Target: DUF406 family protein from Tolumonas

Target sequence: MTTVDHMEEVCEACGCVAEVGTIIRDGDDLVMIPVEGDNEEDARARQERYIAVAKEACPDVLVSSELQTVEDGVVLNTTLQFTCTAEKMIFEMRARFVR

Starting nanobody, numbered sequentially along the chain: QVQLVESGGGLVQAGDSLRLSCAASGRTSRIYLMAWFRQAPGKEREFVAAIVWNDGSTYYADSVRGRFTISKDNAKNTVNLRMNSLKSEDTAIYYCAADRLVFPSLLGQVDYYEYWGQGTQVTVSS

In silico complex, binder last:
């Protein structure tokens, strides 16, 4: 599932912009979402909704997770690695409706 | 539920400085983004500045860059806006806003934020 620790570069052949190299920068194609839940199963169910939207914007999106215990439940810190900034921005616009 | 309360507004002269504060209370452990907006008479509410709680990243509207500074105090769950070199066009009601998500491409959009304060008036006289 996760390959985040092997991703040092965004996809060089990202076609989502059509103008290669001008949009891809370190961190410009990465999104971190603190997915809240009452417990890990609840948080993962919410995470799946975000992943579904992410895969619509970028089928090759890479997902990693880190579970964190907090006062009233858990936070599943979700990292989505897109292939370019345009895909990330499309995801963010669509993901605002997931909530 | 999260509640936001702004303070620090007032009447000042052009060139003065002013510091606004926004105190968050309630279920604040799930707030990851806090921002300031402002609304001048007869205008739409516009983005001023934002701060991401986890990494401290800050964002500014072009009209305030270099003059305003947003900062946070983790211990008090507060966000501050230090406004230097105030101009008459900075006159507005300043609103604190917060959200449970951090989507940087949406920071300037009013309908993105889930929580809002009541606002504090800042008036800059010439």
């Amino acid at each position: 599932m996760t390959t985040v620790d092997h991703m040092e570069e965004v996809c060089e052949a990202c076609g989502c912009v059509a103008e290669v190299g001008t949009i891809i920068r370190d961190g410009d194609d990465l999104v971190m979402i603190p997915v809240e839940g009452d417990n890990e199963e609840d948080a993962r169910a919410r995470q799946e909704r975000y992943i579904a939207v992410a895969k619509e914007a970028c089928p090759d999106v890479l997902v990693s997770s880190e579970l964190q215990t907090v006062e009233d439940g858990v936070v599943l810190n979700t990292t989505l690695q897109f292939t370019c900034t345009a895909e990330k921005m499309i995801f963010e616009m669509r993901a605002r409706f997931v909530r | 539920q999260v509640q936001l309360v702004e303070s620090g507004g007032g009447l000042v002269q052009a060139g003065d400085s002013l510091r606004l504060s926004c105190a968050a209370s309630g279920r604040t452990s799930r707030i990851y983004l806090m921002a300031w907006f402002r609304q001048a008479p007869g205008k739409e509410r516009e983005f001023v500045a934002a701060i991401v709680w986890n990494d401290g990243s800050t964002y500014y509207a072009d009209s305030v860059r270099g003059r305003f500074t947003i900062s946070k105090d983790n211990a008090k769950n507060t966000v501050n806006l230090r406004m230097n070199s105030l101009k008459s066009e900075d006159t507005a009601i300043y609103y604190c806003a917060a959200d449970r998500l951090v989507f940087p491409s949406l920071l300037g959009q009013v309908d993105y934020y889930e929580y809002w304060g009541q606002g504090t008036q800042v008036t800059v006289s010439s």

All structures and outcomes described here were computed by a model, and none was tested experimentally.

## Variant 1

Binder arginine 30 in CDR1 was changed to serine, and leucine 101 in CDR3 to isoleucine. Neither had assignable contacts, because the starting design, the first reference, could not be placed reliably on the target. The variant underperformed in silico and was dropped. Its placement was also uncertain, leaving no structural explanation.

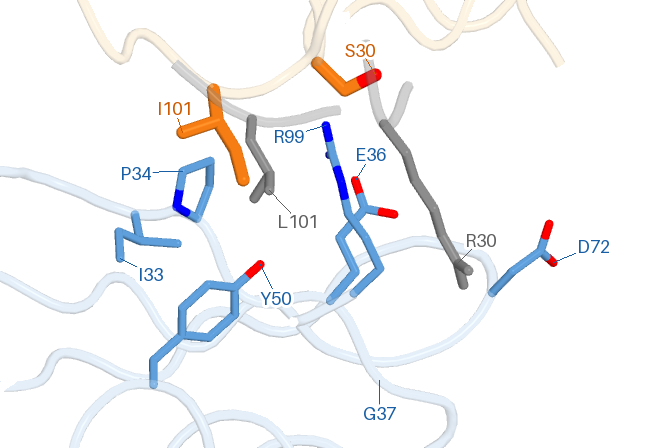
Arginine 30 to serine and leucine 101 to isoleucine, with old side chains in gray, new ones in orange and target residues, including Ile33 and Glu36, in blue. These views use one predicted model apiece and draw its polar contacts as dashes; only those that persist from model to model count as bonds in the text.

## Variant 2

Leucine 101, with no known partner, was changed to glutamate. This was predicted to be harmful. No clear binding mode emerged, although a negative charge may suit this position poorly.

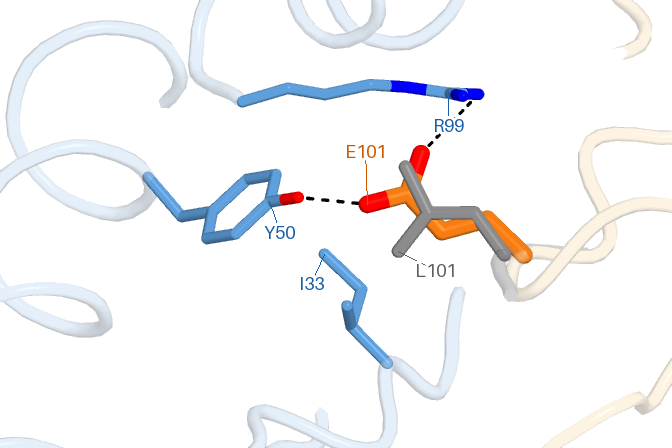
Leucine 101 to glutamate, with target Ile33, Tyr50 and Arg99.

## Variant 3

Four residues without defined contacts were changed: arginine 30 to asparagine, tyrosine 32 to isoleucine, phenylalanine 103 to asparagine and serine 105 to lysine. The result was expected to be a weaker binder. Its interface was too uncertain to suggest why.

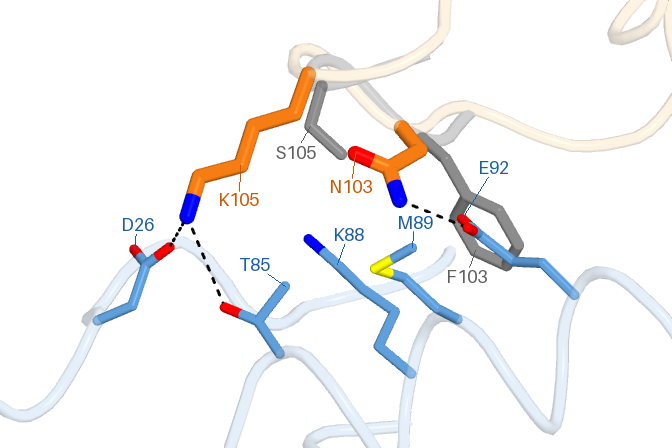
Phenylalanine 103 to asparagine and serine 105 to lysine, with the old binder overlaid on the new pose near target Lys88, Met89 and Glu92.

## Variant 4

The still unplaced reference received arginine 30 to glycine, aspartate 55 to asparagine, leucine 101 to proline and tyrosine 112 to phenylalanine. By the model, binding became less likely. Glycine and proline can alter loop shape, but no dependable structure supported that explanation.

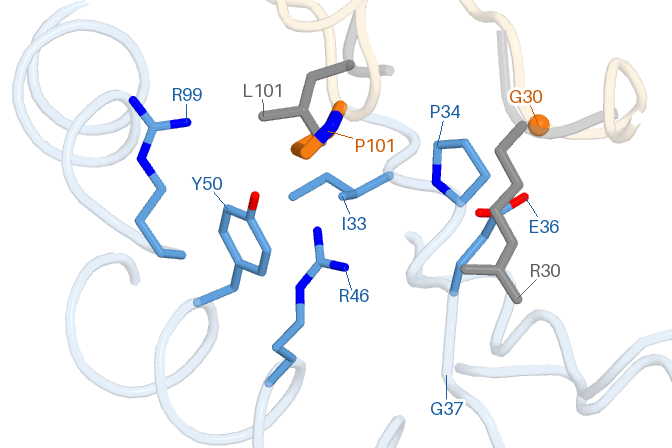
Arginine 30 to glycine and leucine 101 to proline, with target Ile33, Pro34 and Glu36.

## Variant 5

In CDR3, whose contacts were undefined, leucine 101, phenylalanine 103 and proline 104 were each changed to tyrosine, and glutamine 109 to serine. This set underperformed in silico, and the starting design remained the reference. The pose stayed unresolved, as did the cause.

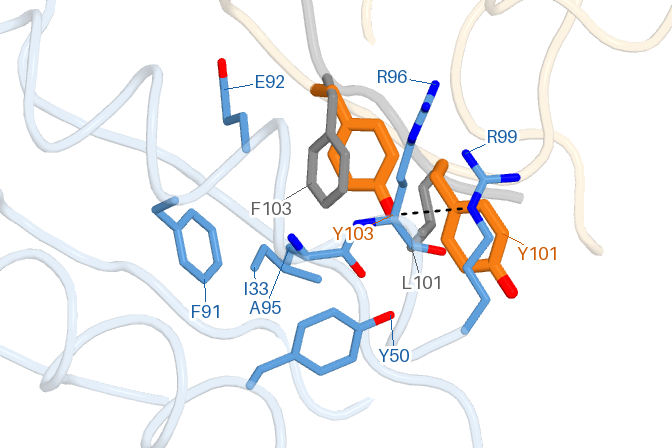
Leucine 101 and phenylalanine 103 to tyrosine, with target Ile33, Phe91 and Glu92.

## Variant 6

Serine 29 in CDR1, with no assigned partner, was changed to arginine. The change was predicted to be helpful, and the variant became the reference. The nanobody now took a defined position, with Arg29 forming a salt bridge to Asp72 in a target loop. The long cationic side chain probably helped anchor CDR1 at this acidic site.

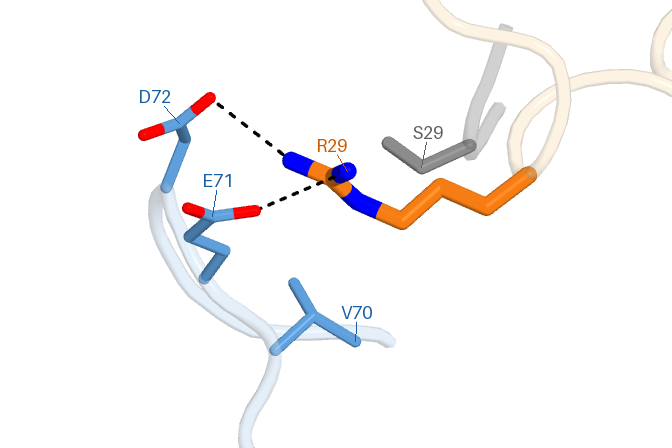
Serine 29 to arginine, with target Val70, Glu71 and Asp72.

## Variant 7

Arginine 29, paired with target Asp72, was changed to leucine, and tyrosine 112, which made a backbone hydrogen bond to target Arg99, to arginine. The variant was expected to be a far weaker binder. It lost its defined placement, plausibly because leucine cannot pair with a carboxylate, though binder Arg112 may also have repelled target Arg99.

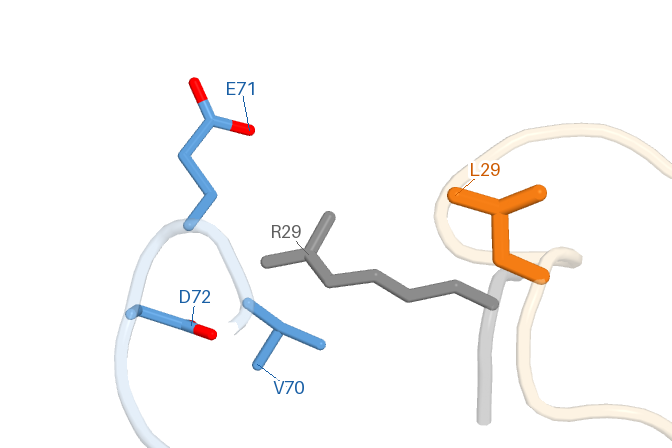
Arginine 29 to leucine, with target Val70, Glu71 and Asp72.

## Variant 8

The changes were arginine 27 to threonine, arginine 30 to glutamate, tyrosine 32 to glutamate and aspartate 99 to glutamine. Binder Arg27, Arg30 and Asp99 had formed salt bridges with target Asp72, Glu36 and Arg99, respectively, while Tyr32 lay against target Pro34. The combination was predicted to be harmful, and no reliable pose remained. Removing these charge pairs while adding acids near an acidic surface was the likely cause, but no single change was isolated.

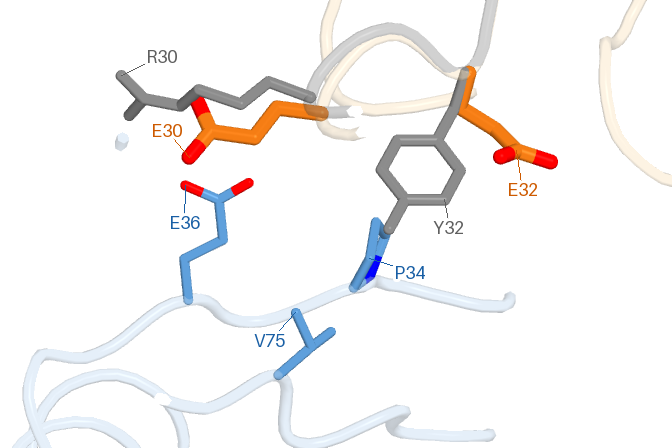
Arginine 30 and tyrosine 32 to glutamate, with the variant overlaid on the earlier design's pose near target Pro34, Glu36 and Val75.

## Variant 9

Arginine 29, bridged to target Asp72, was changed to tyrosine, and tyrosine 32, resting on target Pro34, to lysine. The pair was predicted to be harmless but was not kept. Tyr29 hydrogen-bonded to Asp72, and Lys32 retained the Pro34 contact. A hydrogen bond may therefore suffice at position 29, unless the new lysine compensated for the lost charge.

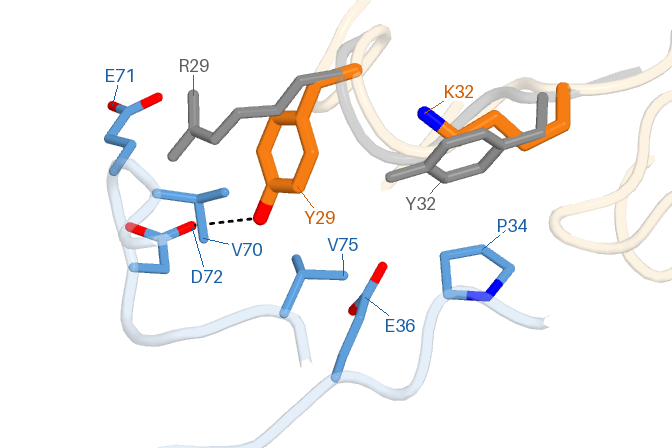
Arginine 29 to tyrosine and tyrosine 32 to lysine, with target Pro34, Glu36 and Asp72.

## Variant 10

Arginine 100, which only grazed target Pro34 and Glu36, was changed to alanine. The variant performed about as well in silico, and the reference stood. Ala100 still brushed Pro34, and the arginine had apparently contributed little in this background.

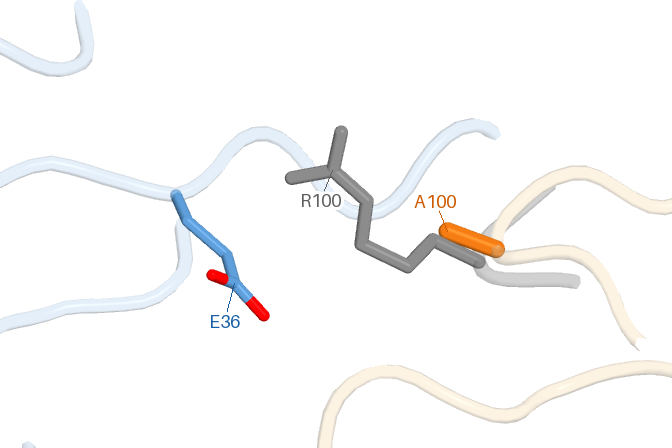
Arginine 100 to alanine, with target Glu36.

## Variant 11

Aspartate 111, which formed a salt bridge with Arg96 on a target helix, was changed to valine. The model rated this variant less likely to bind and could no longer place it with confidence. Because the change was made alone, it suggested that this charge pair helped hold CDR3 against the helix.

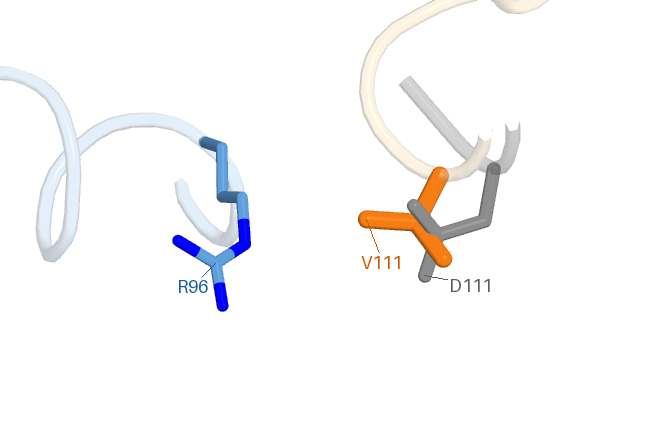
Aspartate 111 to valine, with target Arg96.

## Variant 12

This variant combined arginine 27 to lysine, arginine 29 to glutamine, leucine 101 to phenylalanine and serine 105 to glycine. Both arginines had paired with target Asp72, Leu101 had touched target Arg99, and Ser105 had contacted target Met89 and hydrogen-bonded to target Glu92. The variant underperformed in silico, and its pose became uncertain. Disrupted polar contacts at Asp72 or Glu92 may have contributed, but the effects could not be separated.

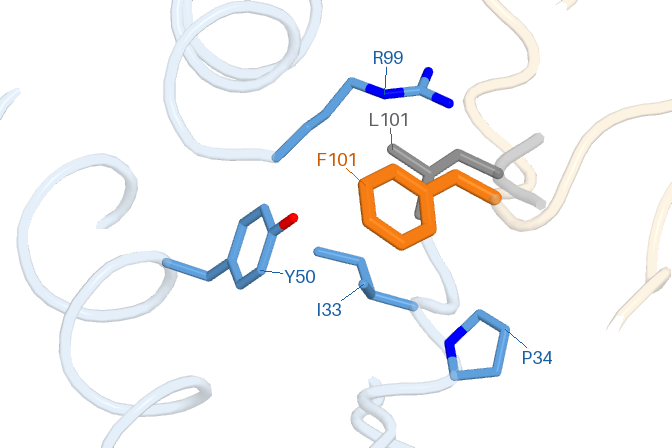
Leucine 101 to phenylalanine, with target Ile33, Pro34, Tyr50 and Arg99.

## Variant 13

Arginine 30, salt-bridged to target Glu36, was changed to serine, and proline 104, in marginal contact with target Glu92, to glutamate. The variant was expected to be a far stronger binder and became the reference.

Ser30 hydrogen-bonded to Glu36, while Glu104 formed a salt bridge with target Lys88 and a backbone hydrogen bond with Glu92. Binder Phe103 also gained contact with target Arg96. The added grip on the helix was a plausible reason, although neither change was tested alone. Ser30 had also appeared in the unsuccessful variant 1, so it did not guarantee a gain.

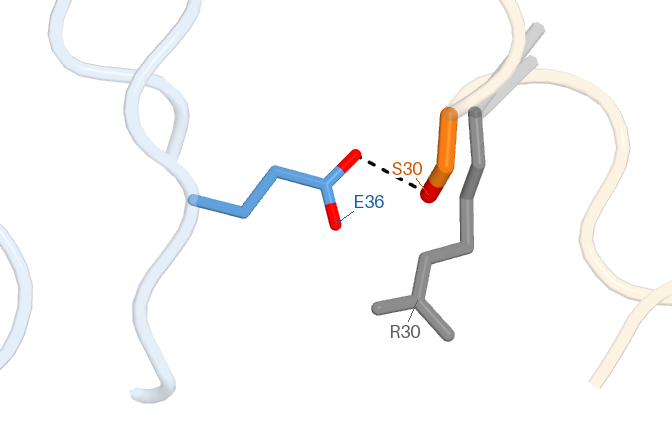
Arginine 30 to serine, with target Glu36.

## Variant 14

Tyrosine 32 was changed to lysine, valine 52 to threonine, and leucines 101 and 107 to isoleucine. Tyr32 had rested on target Pro34 and Leu101 on target Arg99, while the other two had no persistent partner. The variant outperformed the reference in silico and replaced it.

Lys32 stayed against Pro34, Ile101 met Ile33 on a target strand, and Thr52 and Ile107 made no lasting contact. Binder Arg100 gained a salt bridge with target Glu36, while Phe103 lost its contact with target Arg96. Better hydrophobic packing and more positive charge near Glu36 may have helped. Credit could not be assigned, since Lys32 and Ile101 had each appeared in earlier combinations that brought no gain.

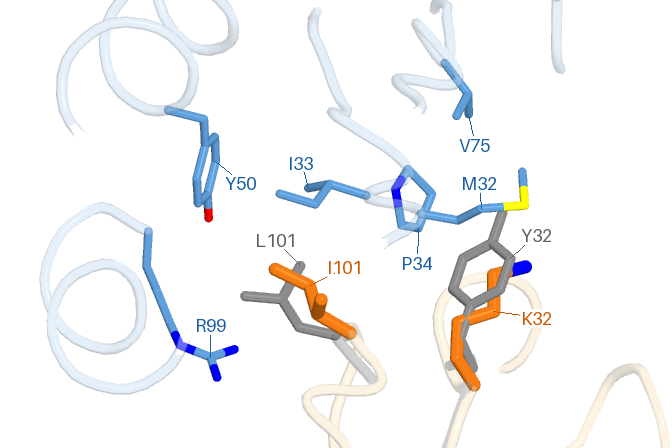
Tyrosine 32 to lysine and leucine 101 to isoleucine, with target Ile33, Pro34 and Arg99.

## Variant 15

Serine 57 in CDR2, which had no stable target contact, was changed to isoleucine. This was predicted to be harmless and was not carried forward. Ile57 found no partner either, which probably explained the lack of effect.

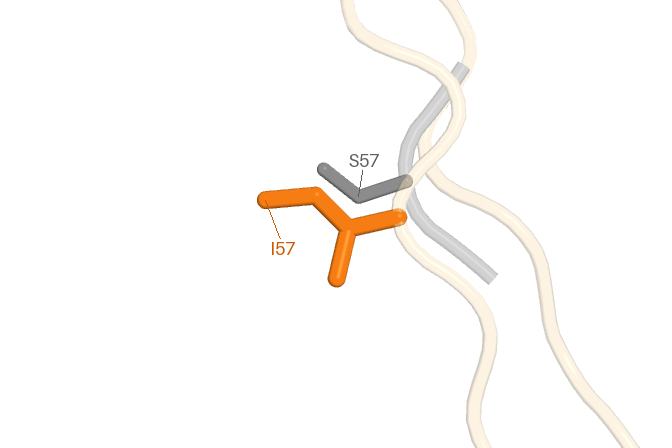
Serine 57 to isoleucine, with no target residue near enough to draw.

## Variant 16

Asparagine 54, also without a regular partner, was changed to aspartate. Binding was about as likely as before, by the model, and the reference was retained. The added charge apparently lay too far from the target to matter.

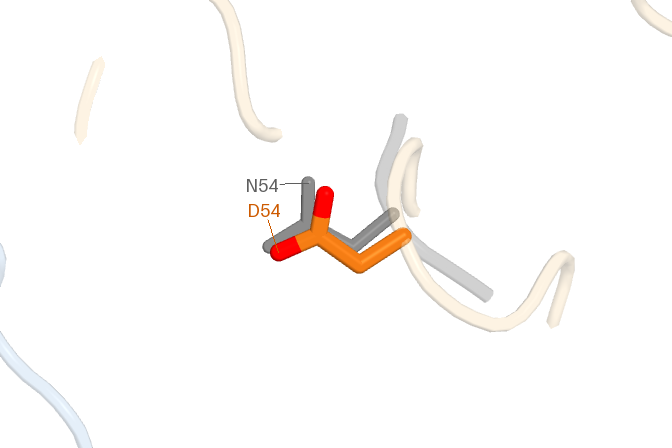
Asparagine 54 to aspartate, with no target residue within drawing range.

## Variant 17

Valine 110, a CDR3 residue that did not consistently touch the target, was changed to alanine. The variant roughly matched the reference in silico and was not adopted. Ala110 was likewise unengaged, suggesting that the interface did not need the larger side chain.

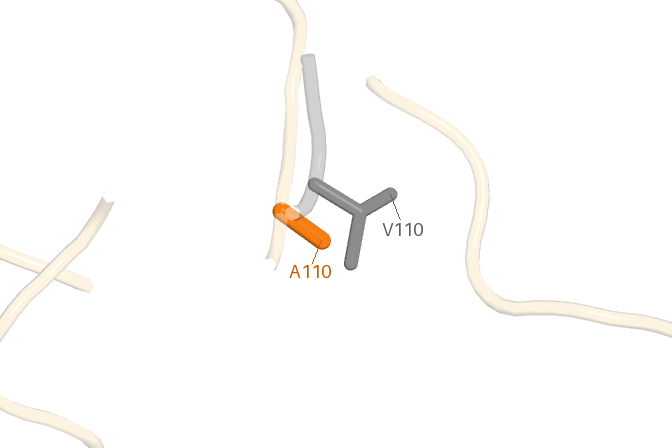
Valine 110 to alanine, with no target residue close enough to show.

## Overall result

Variant 14 was the best design and was expected to be a far stronger binder than the start, although its modelled interface was only moderately confident. It carried Arg29, Ser30, Lys32, Thr52, Ile101, Glu104 and Ile107.

Final sequence: QVQLVESGGGLVQAGDSLRLSCAASGRTRSIKLMAWFRQAPGKEREFVAAITWNDGSTYYADSVRGRFTISKDNAKNTVNLRMNSLKSEDTAIYYCAADRIVFESLIGQVDYYEYWGQGTQVTVSS

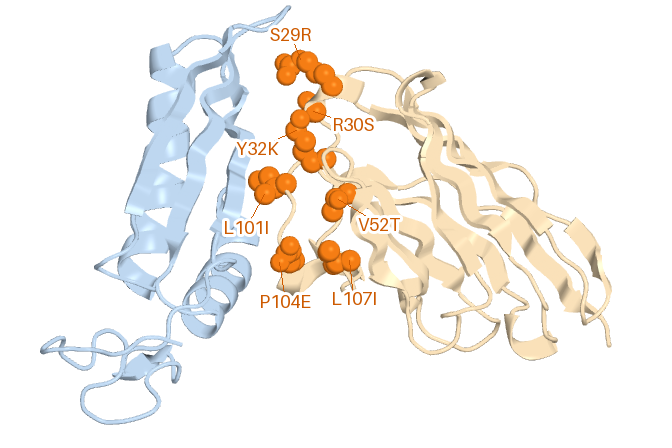
The final complex, with the target in pale blue, the binder in pale orange and side chains that differ from the start as orange spheres.

## What the predictions favored

The predictions favored a binder that matched two oppositely charged regions. Acidic target Glu36 and Asp72 were met by cations and hydrogen-bond donors: binder Arg27 and Arg29 reached both, and Ser30 and the previously dispensable Arg100 reached Glu36. The basic region was met by acids, with binder Glu104 at target Lys88, Asp111 at target Arg96, and Asp99 and Glu114 at target Arg99. Only Arg29 and Asp111 were supported by isolated changes.

Nonpolar contacts complemented these pairs. Binder Ile101 lay against target Ile33, Phe103 against target Val31, Ile33, Phe91 and Ala95, Leu106 against target Met93, and Lys32 against target Pro34. Polar binder Ser105 and Gln109 added hydrogen bonds to target Glu92 and Arg96, respectively.

The model disfavored glutamate at binder position 101, valine in place of Asp111, and combinations that made CDR1 acidic or put leucine or glutamine at position 29. Single changes outside the contact surface, at positions 54, 57 and 110, brought no predicted benefit.